User: The target is a bacterial guanylate kinase, the enzyme that phosphorylates GMP to GDP, and the binder is a 63-residue minibinder.

Target sequence: MIIISGPSTIGKNPLIYKICETYDFKYVKPCTTRTIRSEEVNGRDYDFFTQLEFQSKIKSKEIIEWDYCLENYYGYMFRFPGKENQITHGLSRMALRIKSKYPNEITTIFLMPKDSEGIFNTIKKIYSGKALVLRQSLIEEEICHSFLFDEVFTVNNSVFDLLNDKRMIEILSRKKK

Starting binder: MSEEEKKEYREFEIENLKKAIEMFTKYYEDYKASGGESVEIIAKGKGAELFIEAAKEKLAEVQ

Structure prediction before any mutation:
Amino acid sequence: MIIISGPSTIGKNPLIYKICETYDFKYVKPCTTRTIRSEEVNGRDYDFFTQLEFQSKIKSKEIIEWDYCLENYYGYMFRFPGKENQITHGLSRMALRIKSKYPNEITTIFLMPKDSEGIFNTIKKIYSGKALVLRQSLIEEEICHSFLFDEVFTVNNSVFDLLNDKRMIEILSRKKK
Amino acid sequence: MSEEEKKEYREFEIENLKKAIEMFTKYYEDYKASGGESVEIIAKGKGAELFIEAAKEKLAEVQ
Repeated sequence: MIIISGPSTIGKNPLIYKICETYDFKYVKPCTTRTIRSEEVNGRDYDFFTQLEFQSKIKSKEIIEWDYCLENYYGYMFRFPGKENQITHGLSRMALRIKSKYPNEITTIFLMPKDSEGIFNTIKKIYSGKALVLRQSLIEEEICHSFLFDEVFTVNNSVFDLLNDKRMIEILSRKKK
Repeated sequence: MSEEEKKEYREFEIENLKKAIEMFTKYYEDYKASGGESVEIIAKGKGAELFIEAAKEKLAEVQ
């Protein structure tokens, strides 16, 4: 299984959907308690739960791998290590914990912004006050974690440019349909 | 990558590994000091000790 991490707004989901369209990969969605956005579809992008529902699923062991950030839970309703042709995304902390449990079955990929200023400027347009501070702090944390990942790809202009990267093509072509 | 680009990436890597060690150490210490009351402290503290060791090991490799 491939787990993709990277800062908010870098384009993880669009890249994953393009990978699944171009290669024989299957997206396996995470779950979260954050509010669904207008462009998102429940059961496609995430499974969206209330905080009480998520907490109940932790207690019942339906959710084993989980994290909490930006005042919300994030996790998975499926079991790791999954299958070779599966791809998901997650927080860098989650990816590293899962990799440590399944070092031979999990491939971790981090999407590194070439210019973190551009990412910060984007989130300033969307968020303000405490929400902005929390998101800036998370971006800095994830960049610090990235050097423990199996693969780090720098995003210059578009995440879709990575599909022309020789190393990325090699990784995606090794995974079975 | 040019030799200059490789050196700049290595310096950036070293800087961030040191920051990661400091960050994971703080998460670990906050987690140990906590009575289990904060879900965020628990979430950040999970695996922090392993990440400290991994970051130190990686730092030793690249220095």

What is the site like?

Advisor: On the target, one helical stretch presents Glu141, Cys144, His145, Phe147 and Leu148, another presents Leu96 and Arg97, and strands supply Trp66, Asp67, Tyr68 and Tyr73. The binder's first helix lies along the first group, its second meets the strands, and its third reaches Leu96, Arg97 and Leu148. All structures and binding outcomes here are computed, not measured.

User: What does the binder replacement Glu13Ala do?

Advisor: Predicted affinity is essentially unchanged. Alanine touches the target's Phe147 as glutamate does, suggesting that the acidic end of this first-helix side chain adds little. The starting binder remains the parent sequence, which each candidate is built from and compared with.

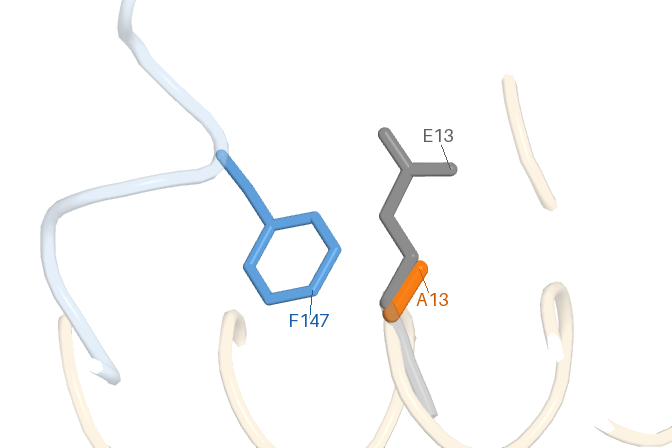
Glu13Ala beside Phe147, with the old side chain gray, the new one orange and target residues blue. Here and below, any dashes link polar atoms that lie close in one sampled model; the text goes by what most predictions agree on, which may be fewer bonds.

User: And Lys19Val, on the same helix?

Advisor: Predicted affinity decreases. Both residues meet the target's Cys144, so the contacts offer no explanation. Valine's weaker preference for helices may matter. Lys19 stays.

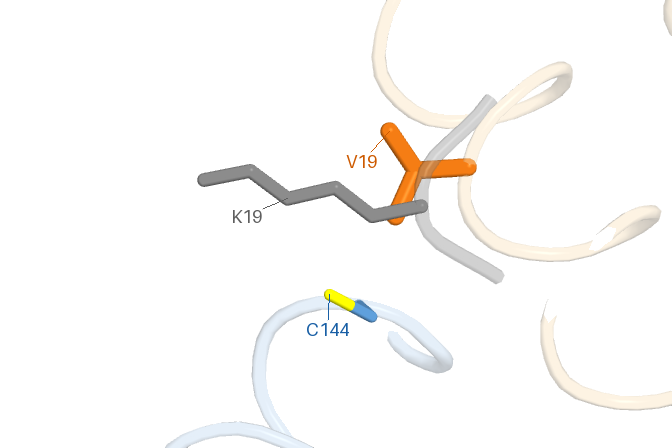
Lys19Val near the target's Cys144.

User: How does Phe24Leu/Glu40Met fare?

Advisor: It brings a large decrease in predicted affinity, and the binder cannot be placed reliably. In the parent sequence, Phe24 rests against the target's His145 and Leu148, while Glu40, on the second helix, meets Tyr68. Losing the aromatic ring could be costly, but either replacement may be responsible.

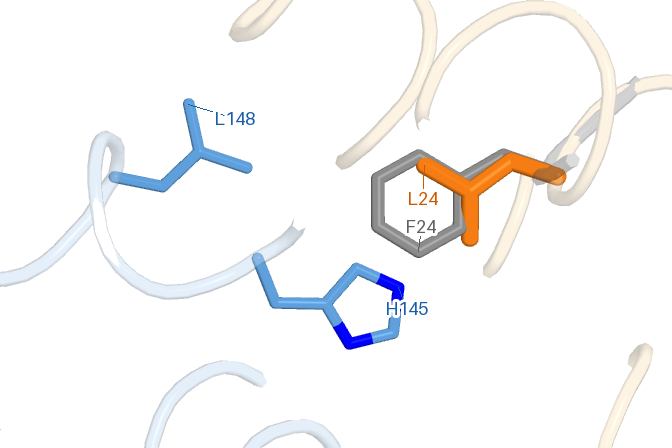
Phe24Leu with the target's His145 and Leu148.

User: What about Ala20Tyr/Met23Lys?

Advisor: Predicted affinity decreases sharply, with no dependable model of the complex. Ala20 and Met23 normally cover the target's Cys144, and Met23 also reaches Glu141. Tyrosine may be too bulky, or lysine's charge may suit that sheltered spot poorly.

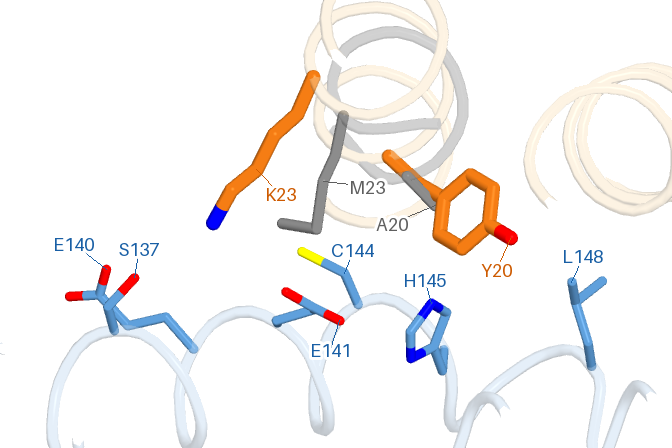
Ala20Tyr/Met23Lys among target residues including Glu141, Cys144 and His145.

User: What happens with Lys58Tyr, on the third helix?

Advisor: There is a steep decrease in predicted affinity, and the binder's position becomes uncertain. Lys58 only grazes the target's Phe147 and Leu148, so lost contacts hardly explain it. A rigid ring may fit this edge badly.

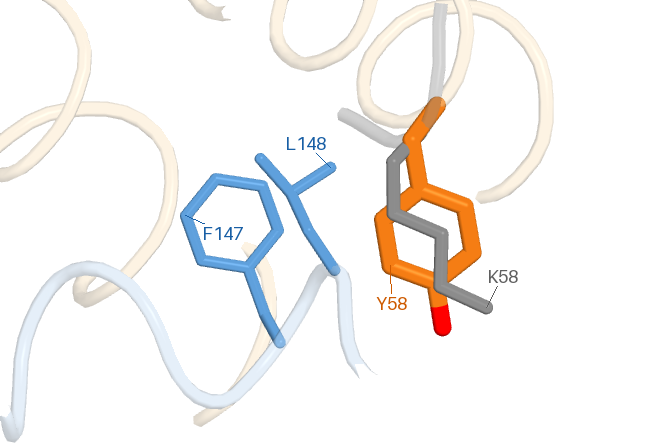
Lys58Tyr beside the target's Phe147 and Leu148.

User: And Glu13Asp/Ala20Asp?

Advisor: Predicted affinity decreases greatly, and no trustworthy arrangement emerges. Position 13, by the target's Phe147, tolerates alanine, so suspicion falls more on Asp20, which would bury a charge against Cys144. Aspartate also favors helices poorly at either position, and the pair leaves the cause open.

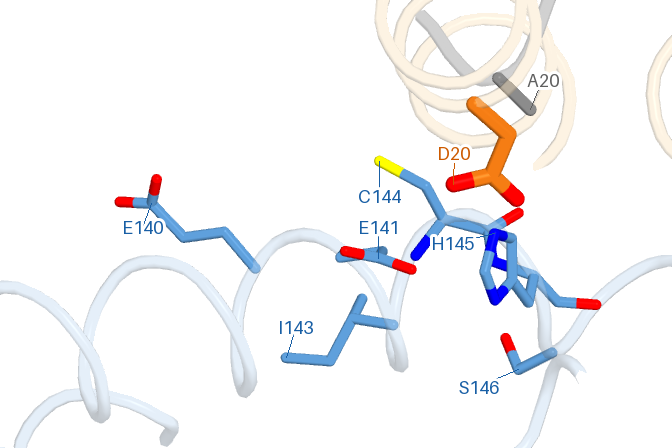
Ala20Asp laid onto the parent sequence's pose, near the target's Glu141, Cys144 and His145.

User: What does Leu17Lys do?

Advisor: The decrease in predicted affinity is large, with no reliable placement. Leu17 is among the first-helix residues surrounding the target's Phe147. Lysine probably reproduces neither its shape nor its nonpolar surface.

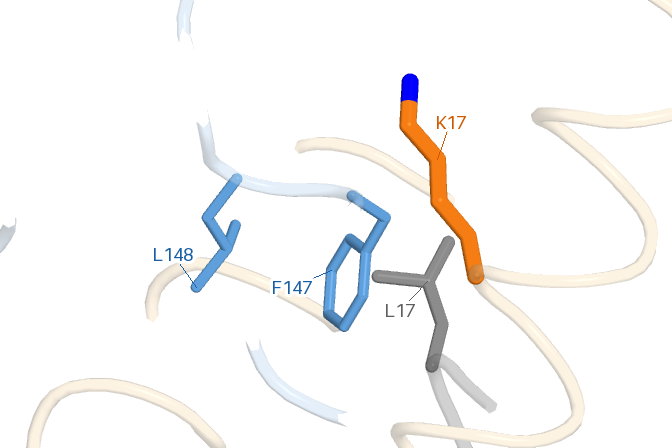
Leu17Lys near the target's Phe147 and Leu148.

User: How about Ala54His?

Advisor: Predicted affinity decreases. Alanine, on the third helix, just brushes the target's Leu148, whereas histidine lies against it. The added contact brings no benefit, perhaps because a polar ring suits this hydrophobic neighbor poorly.

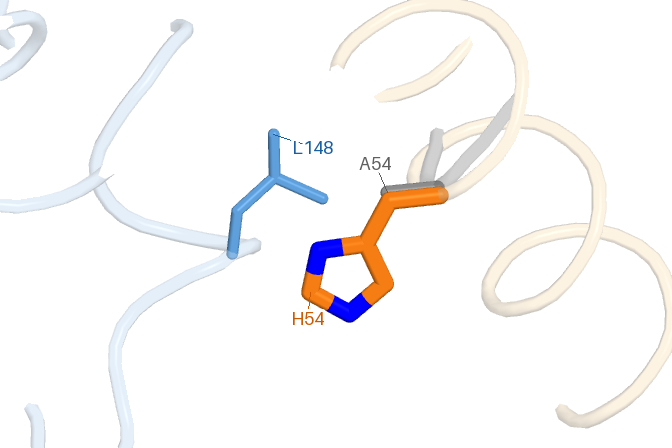
Ala54His beside the target's Leu148.

User: And Leu17Val/Glu40Tyr?

Advisor: This candidate shows a large decrease in predicted affinity, and its binding mode is unresolved. Valine may fall short of the target's Phe147, which leucine reaches, or tyrosine may crowd Tyr68, which Glu40 touches. Their effects cannot be separated, and the parent sequence is still the starting binder.

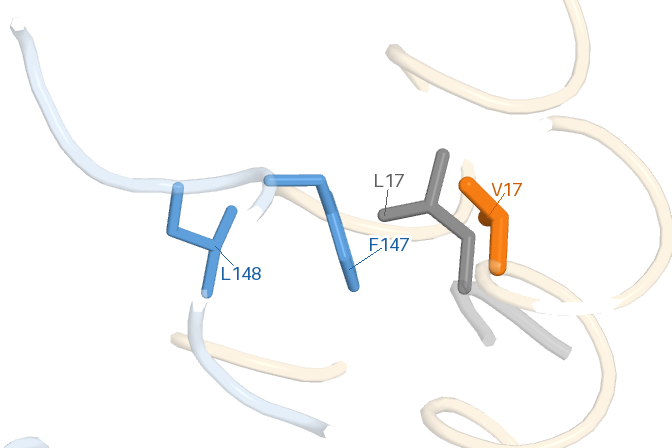
Leu17Val with the target's Phe147 and Leu148.

User: What comes of Asn16Gln?

Advisor: Predicted affinity increases. Asparagine contacts only the target's Phe147, while glutamine also reaches Ile143 and Cys144. The extra methylene seems to spread the same amide chemistry over more surface, and glutamine suits a helix better. This candidate becomes the parent sequence.

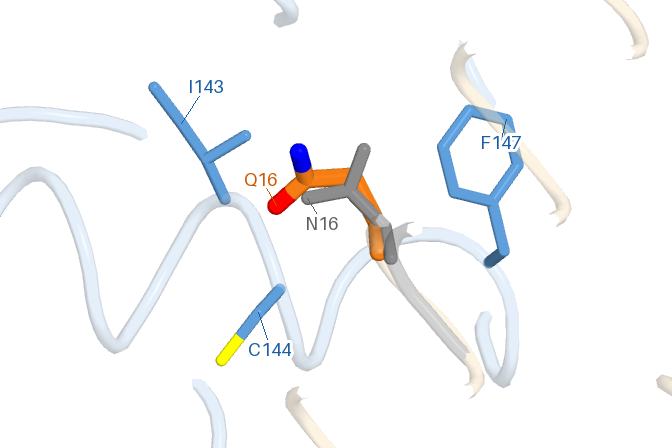
Asn16Gln with the target's Ile143, Cys144 and Phe147.

User: What about Phe51Asp/Lys58Met, both on the third helix?

Advisor: Predicted affinity decreases. Phe51 lies against the target's Leu96 and Arg97; aspartate gives up that packing for a salt bridge with Arg97. Met58 meets Leu148 more fully than lysine does. The binder's Ala43, Lys44 and Lys46 gain backbone hydrogen bonds to Arg97, while Lys46 stops resting against it and Phe12 leaves the target's Met112. The new polar contacts may not repay the cost of shedding water, though neither replacement is isolated.

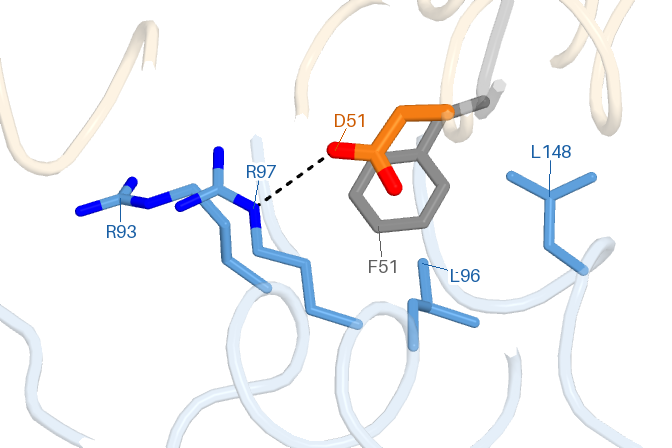
Phe51Asp near the target's Arg93, Leu96, Arg97 and Leu148.

User: What does Ala55Arg do?

Advisor: Predicted affinity decreases steeply, leaving no credible docked structure. Ala55, on the third helix, sits against the target's Leu148, where a long, charged side chain probably lacks room.

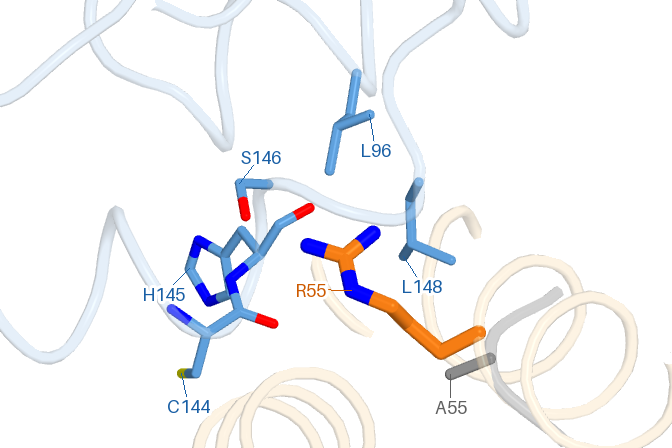
Ala55Arg laid onto the parent sequence's pose, near the target's Leu96, His145 and Leu148.

User: And Ala55Met?

Advisor: Again predicted affinity decreases greatly. Methionine keeps the Leu148 contact, but the interface shifts. The binder's Phe24 gains the target's Arg93, and Ile42 and Lys46 pack against Trp66, while Tyr9 and Glu13 lose Phe147 and Phe12 loses Met112. Since charged and nonpolar replacements both do badly, size is the likely problem.

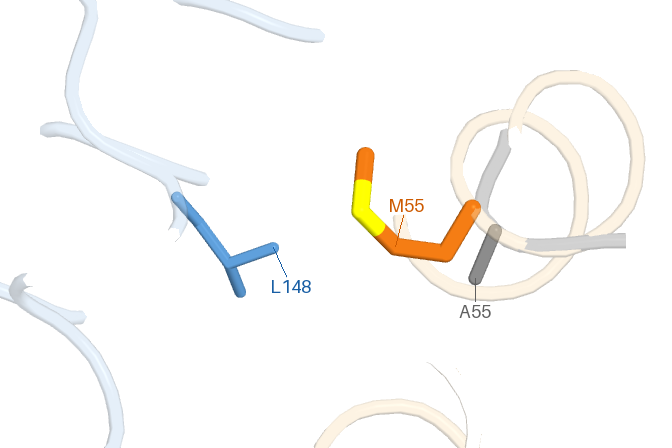
Ala55Met by the target's Leu148, with the old binder laid onto the new pose.

User: How does Glu13Lys/Phe24Tyr turn out?

Advisor: Predicted affinity increases. Lys13 keeps glutamate's contact with the target's Phe147. Tyr24 retains phenylalanine's contact with His145, adds a hydrogen bond to it and reaches Arg93. Elsewhere, the binder's Lys46 settles against Trp66 and Phe51 against Arg93, while Lys19 leaves Cys144 and Ala55 leaves Leu148. The new hydroxyl is a plausible cause, but the charge reversal may contribute. Both replacements enter the parent sequence.

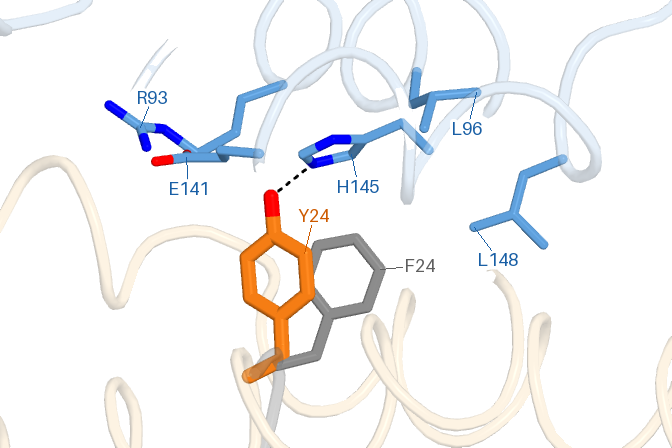
Phe24Tyr among target residues including Arg93, Glu141 and His145.

User: What about Leu17Gln/Lys46Phe?

Advisor: A large decrease in predicted affinity follows. Gln17 merely skims the target's Cys144, Phe147 and Leu148, losing leucine's firm contact with Phe147. In the loop after the second helix, Phe46 still touches Arg97 and removes a like-charge pairing, but loses lysine's packing against Trp66 and its hydrogen bond to that residue's backbone. Either loss could matter.

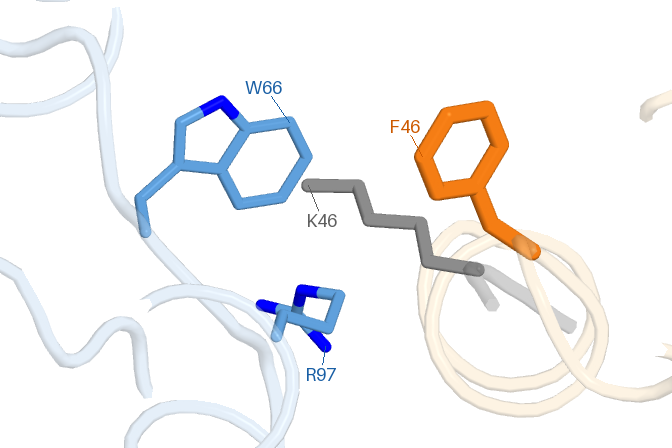
Lys46Phe with the target's Trp66 and Arg97.

User: And Phe51Gln?

Advisor: Here predicted affinity increases. Phenylalanine touches the target's Arg93, Leu96 and Arg97. Glutamine keeps only Leu96 of these, but hydrogen-bonds to its backbone and to Ser100. The binder's Met23 gains His145 and Ile42 gains Trp66, while Ala20 leaves Cys144 and Tyr27 packs less against Glu141. A neutral amide, longer than aspartate, seems to suit this partly polar spot. Gln51 joins the parent sequence.

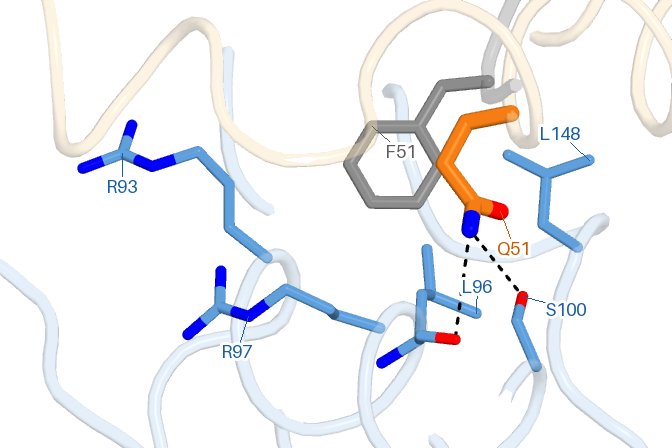
Phe51Gln near the target's Leu96, Arg97 and Ser100.

User: What happens with Leu17Trp/Val39Leu?

Advisor: Predicted affinity decreases sharply. Trp17 keeps the contact with the target's Phe147 and adds a hydrogen bond to its backbone. On the second helix, however, Val39 nestles among Trp66, Tyr68 and Tyr73, whereas leucine meets only Tyr68. The binder's Leu50 gains Ser100, but Phe12 loses Met112 and Ile42 loses Trp66. Either larger residue may push the surfaces out of register.

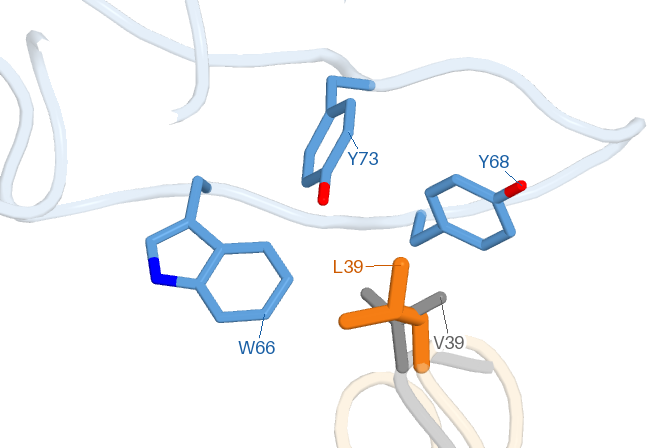
Val39Leu with the target's Trp66, Tyr68 and Tyr73.

User: How about Ala43Phe/Gln51Tyr?

Advisor: The result is a large decrease in predicted affinity. Ala43 touches the target's Asp67 and Tyr68; phenylalanine keeps Asp67 and trades Tyr68 for Trp66 and Arg97. Tyr51 contacts Leu96 and Leu148 and bonds to the Arg97 backbone, losing glutamine's hydrogen bonds. The binder's Tyr24 gains Leu148, but Val39 loses Tyr73, Ile42 loses Trp66, and Lys46 loses its bond to the Trp66 backbone. Added bulk may displace the second helix, though the blame cannot be divided.

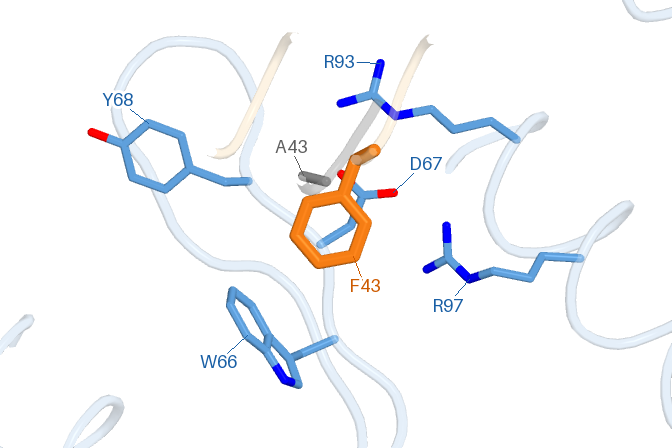
Ala43Phe among target residues including Trp66, Asp67, Tyr68 and Arg97.

User: And Leu17Ile?

Advisor: Predicted affinity decreases. Isoleucine keeps the target's Phe147 and adds Leu148, which the binder's Lys58 also gains, while Phe12 loses Met112. With size and hydrophobicity preserved, the position of the branch probably matters, for fit or for the helix. Leu17 stays.

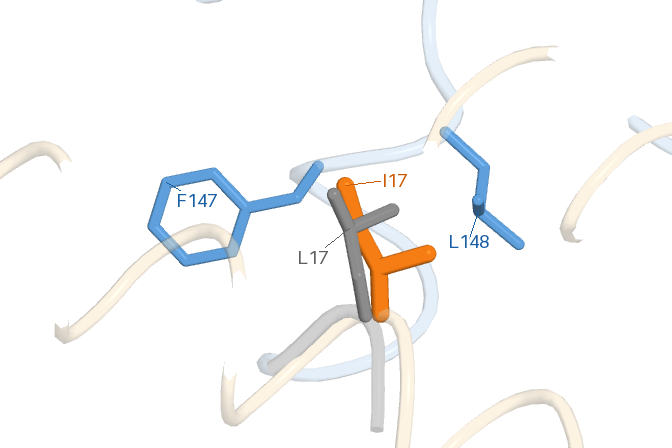
Leu17Ile beside the target's Phe147 and Leu148.

User: Which design is best overall?

Advisor: The one carrying Glu13Lys/Asn16Gln/Phe24Tyr/Phe51Gln. Its predicted affinity is far above the starting binder's, and its interface is modelled with confidence.

Final binder: MSEEEKKEYREFKIEQLKKAIEMYTKYYEDYKASGGESVEIIAKGKGAELQIEAAKEKLAEVQ

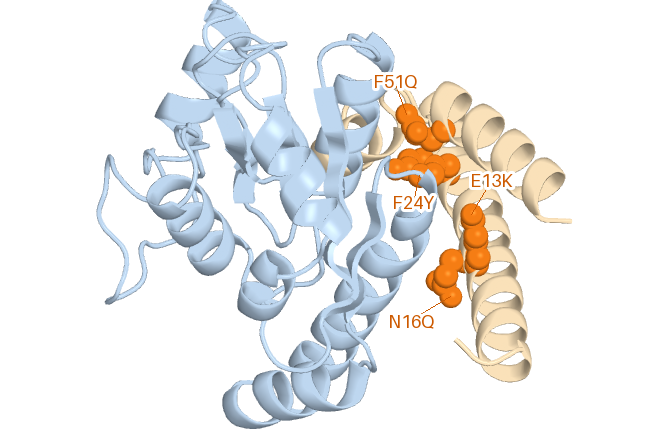
The whole final complex, with the target pale blue, the binder pale orange and side chains that differ from the start as orange spheres.

User: So what does this target want from a binder?

Advisor: The predictions favor a first helix that surrounds the target's Phe147 with Tyr9, Phe12, Gln16 and Leu17. Every candidate replacing leucine does worse, whereas position 13 is more permissive. Further along, Met23 covers the target's Glu141, Cys144 and His145, Tyr27 hydrogen-bonds to Glu141, and Tyr24 offers a ring and a hydrogen bond to His145.

At the target's aromatic strands, they favor compact Val39 and Ala43, with Ile42 against Trp66 and Lys46 bonding to its backbone, though the evidence for positions 39, 43 and 46 comes from paired replacements. By the target's Leu96 and Ser100, they favor the neutral amide of Gln51.

They disfavor enlarging Ala54 or Ala55, valine at 19, tyrosine at 58 and, less certainly, bulk or charge at 20. Extra contacts alone are a poor guide: the predicted gains come with moderate changes that add reach or hydrogen bonds while preserving the fit around the target's Phe147 and Trp66.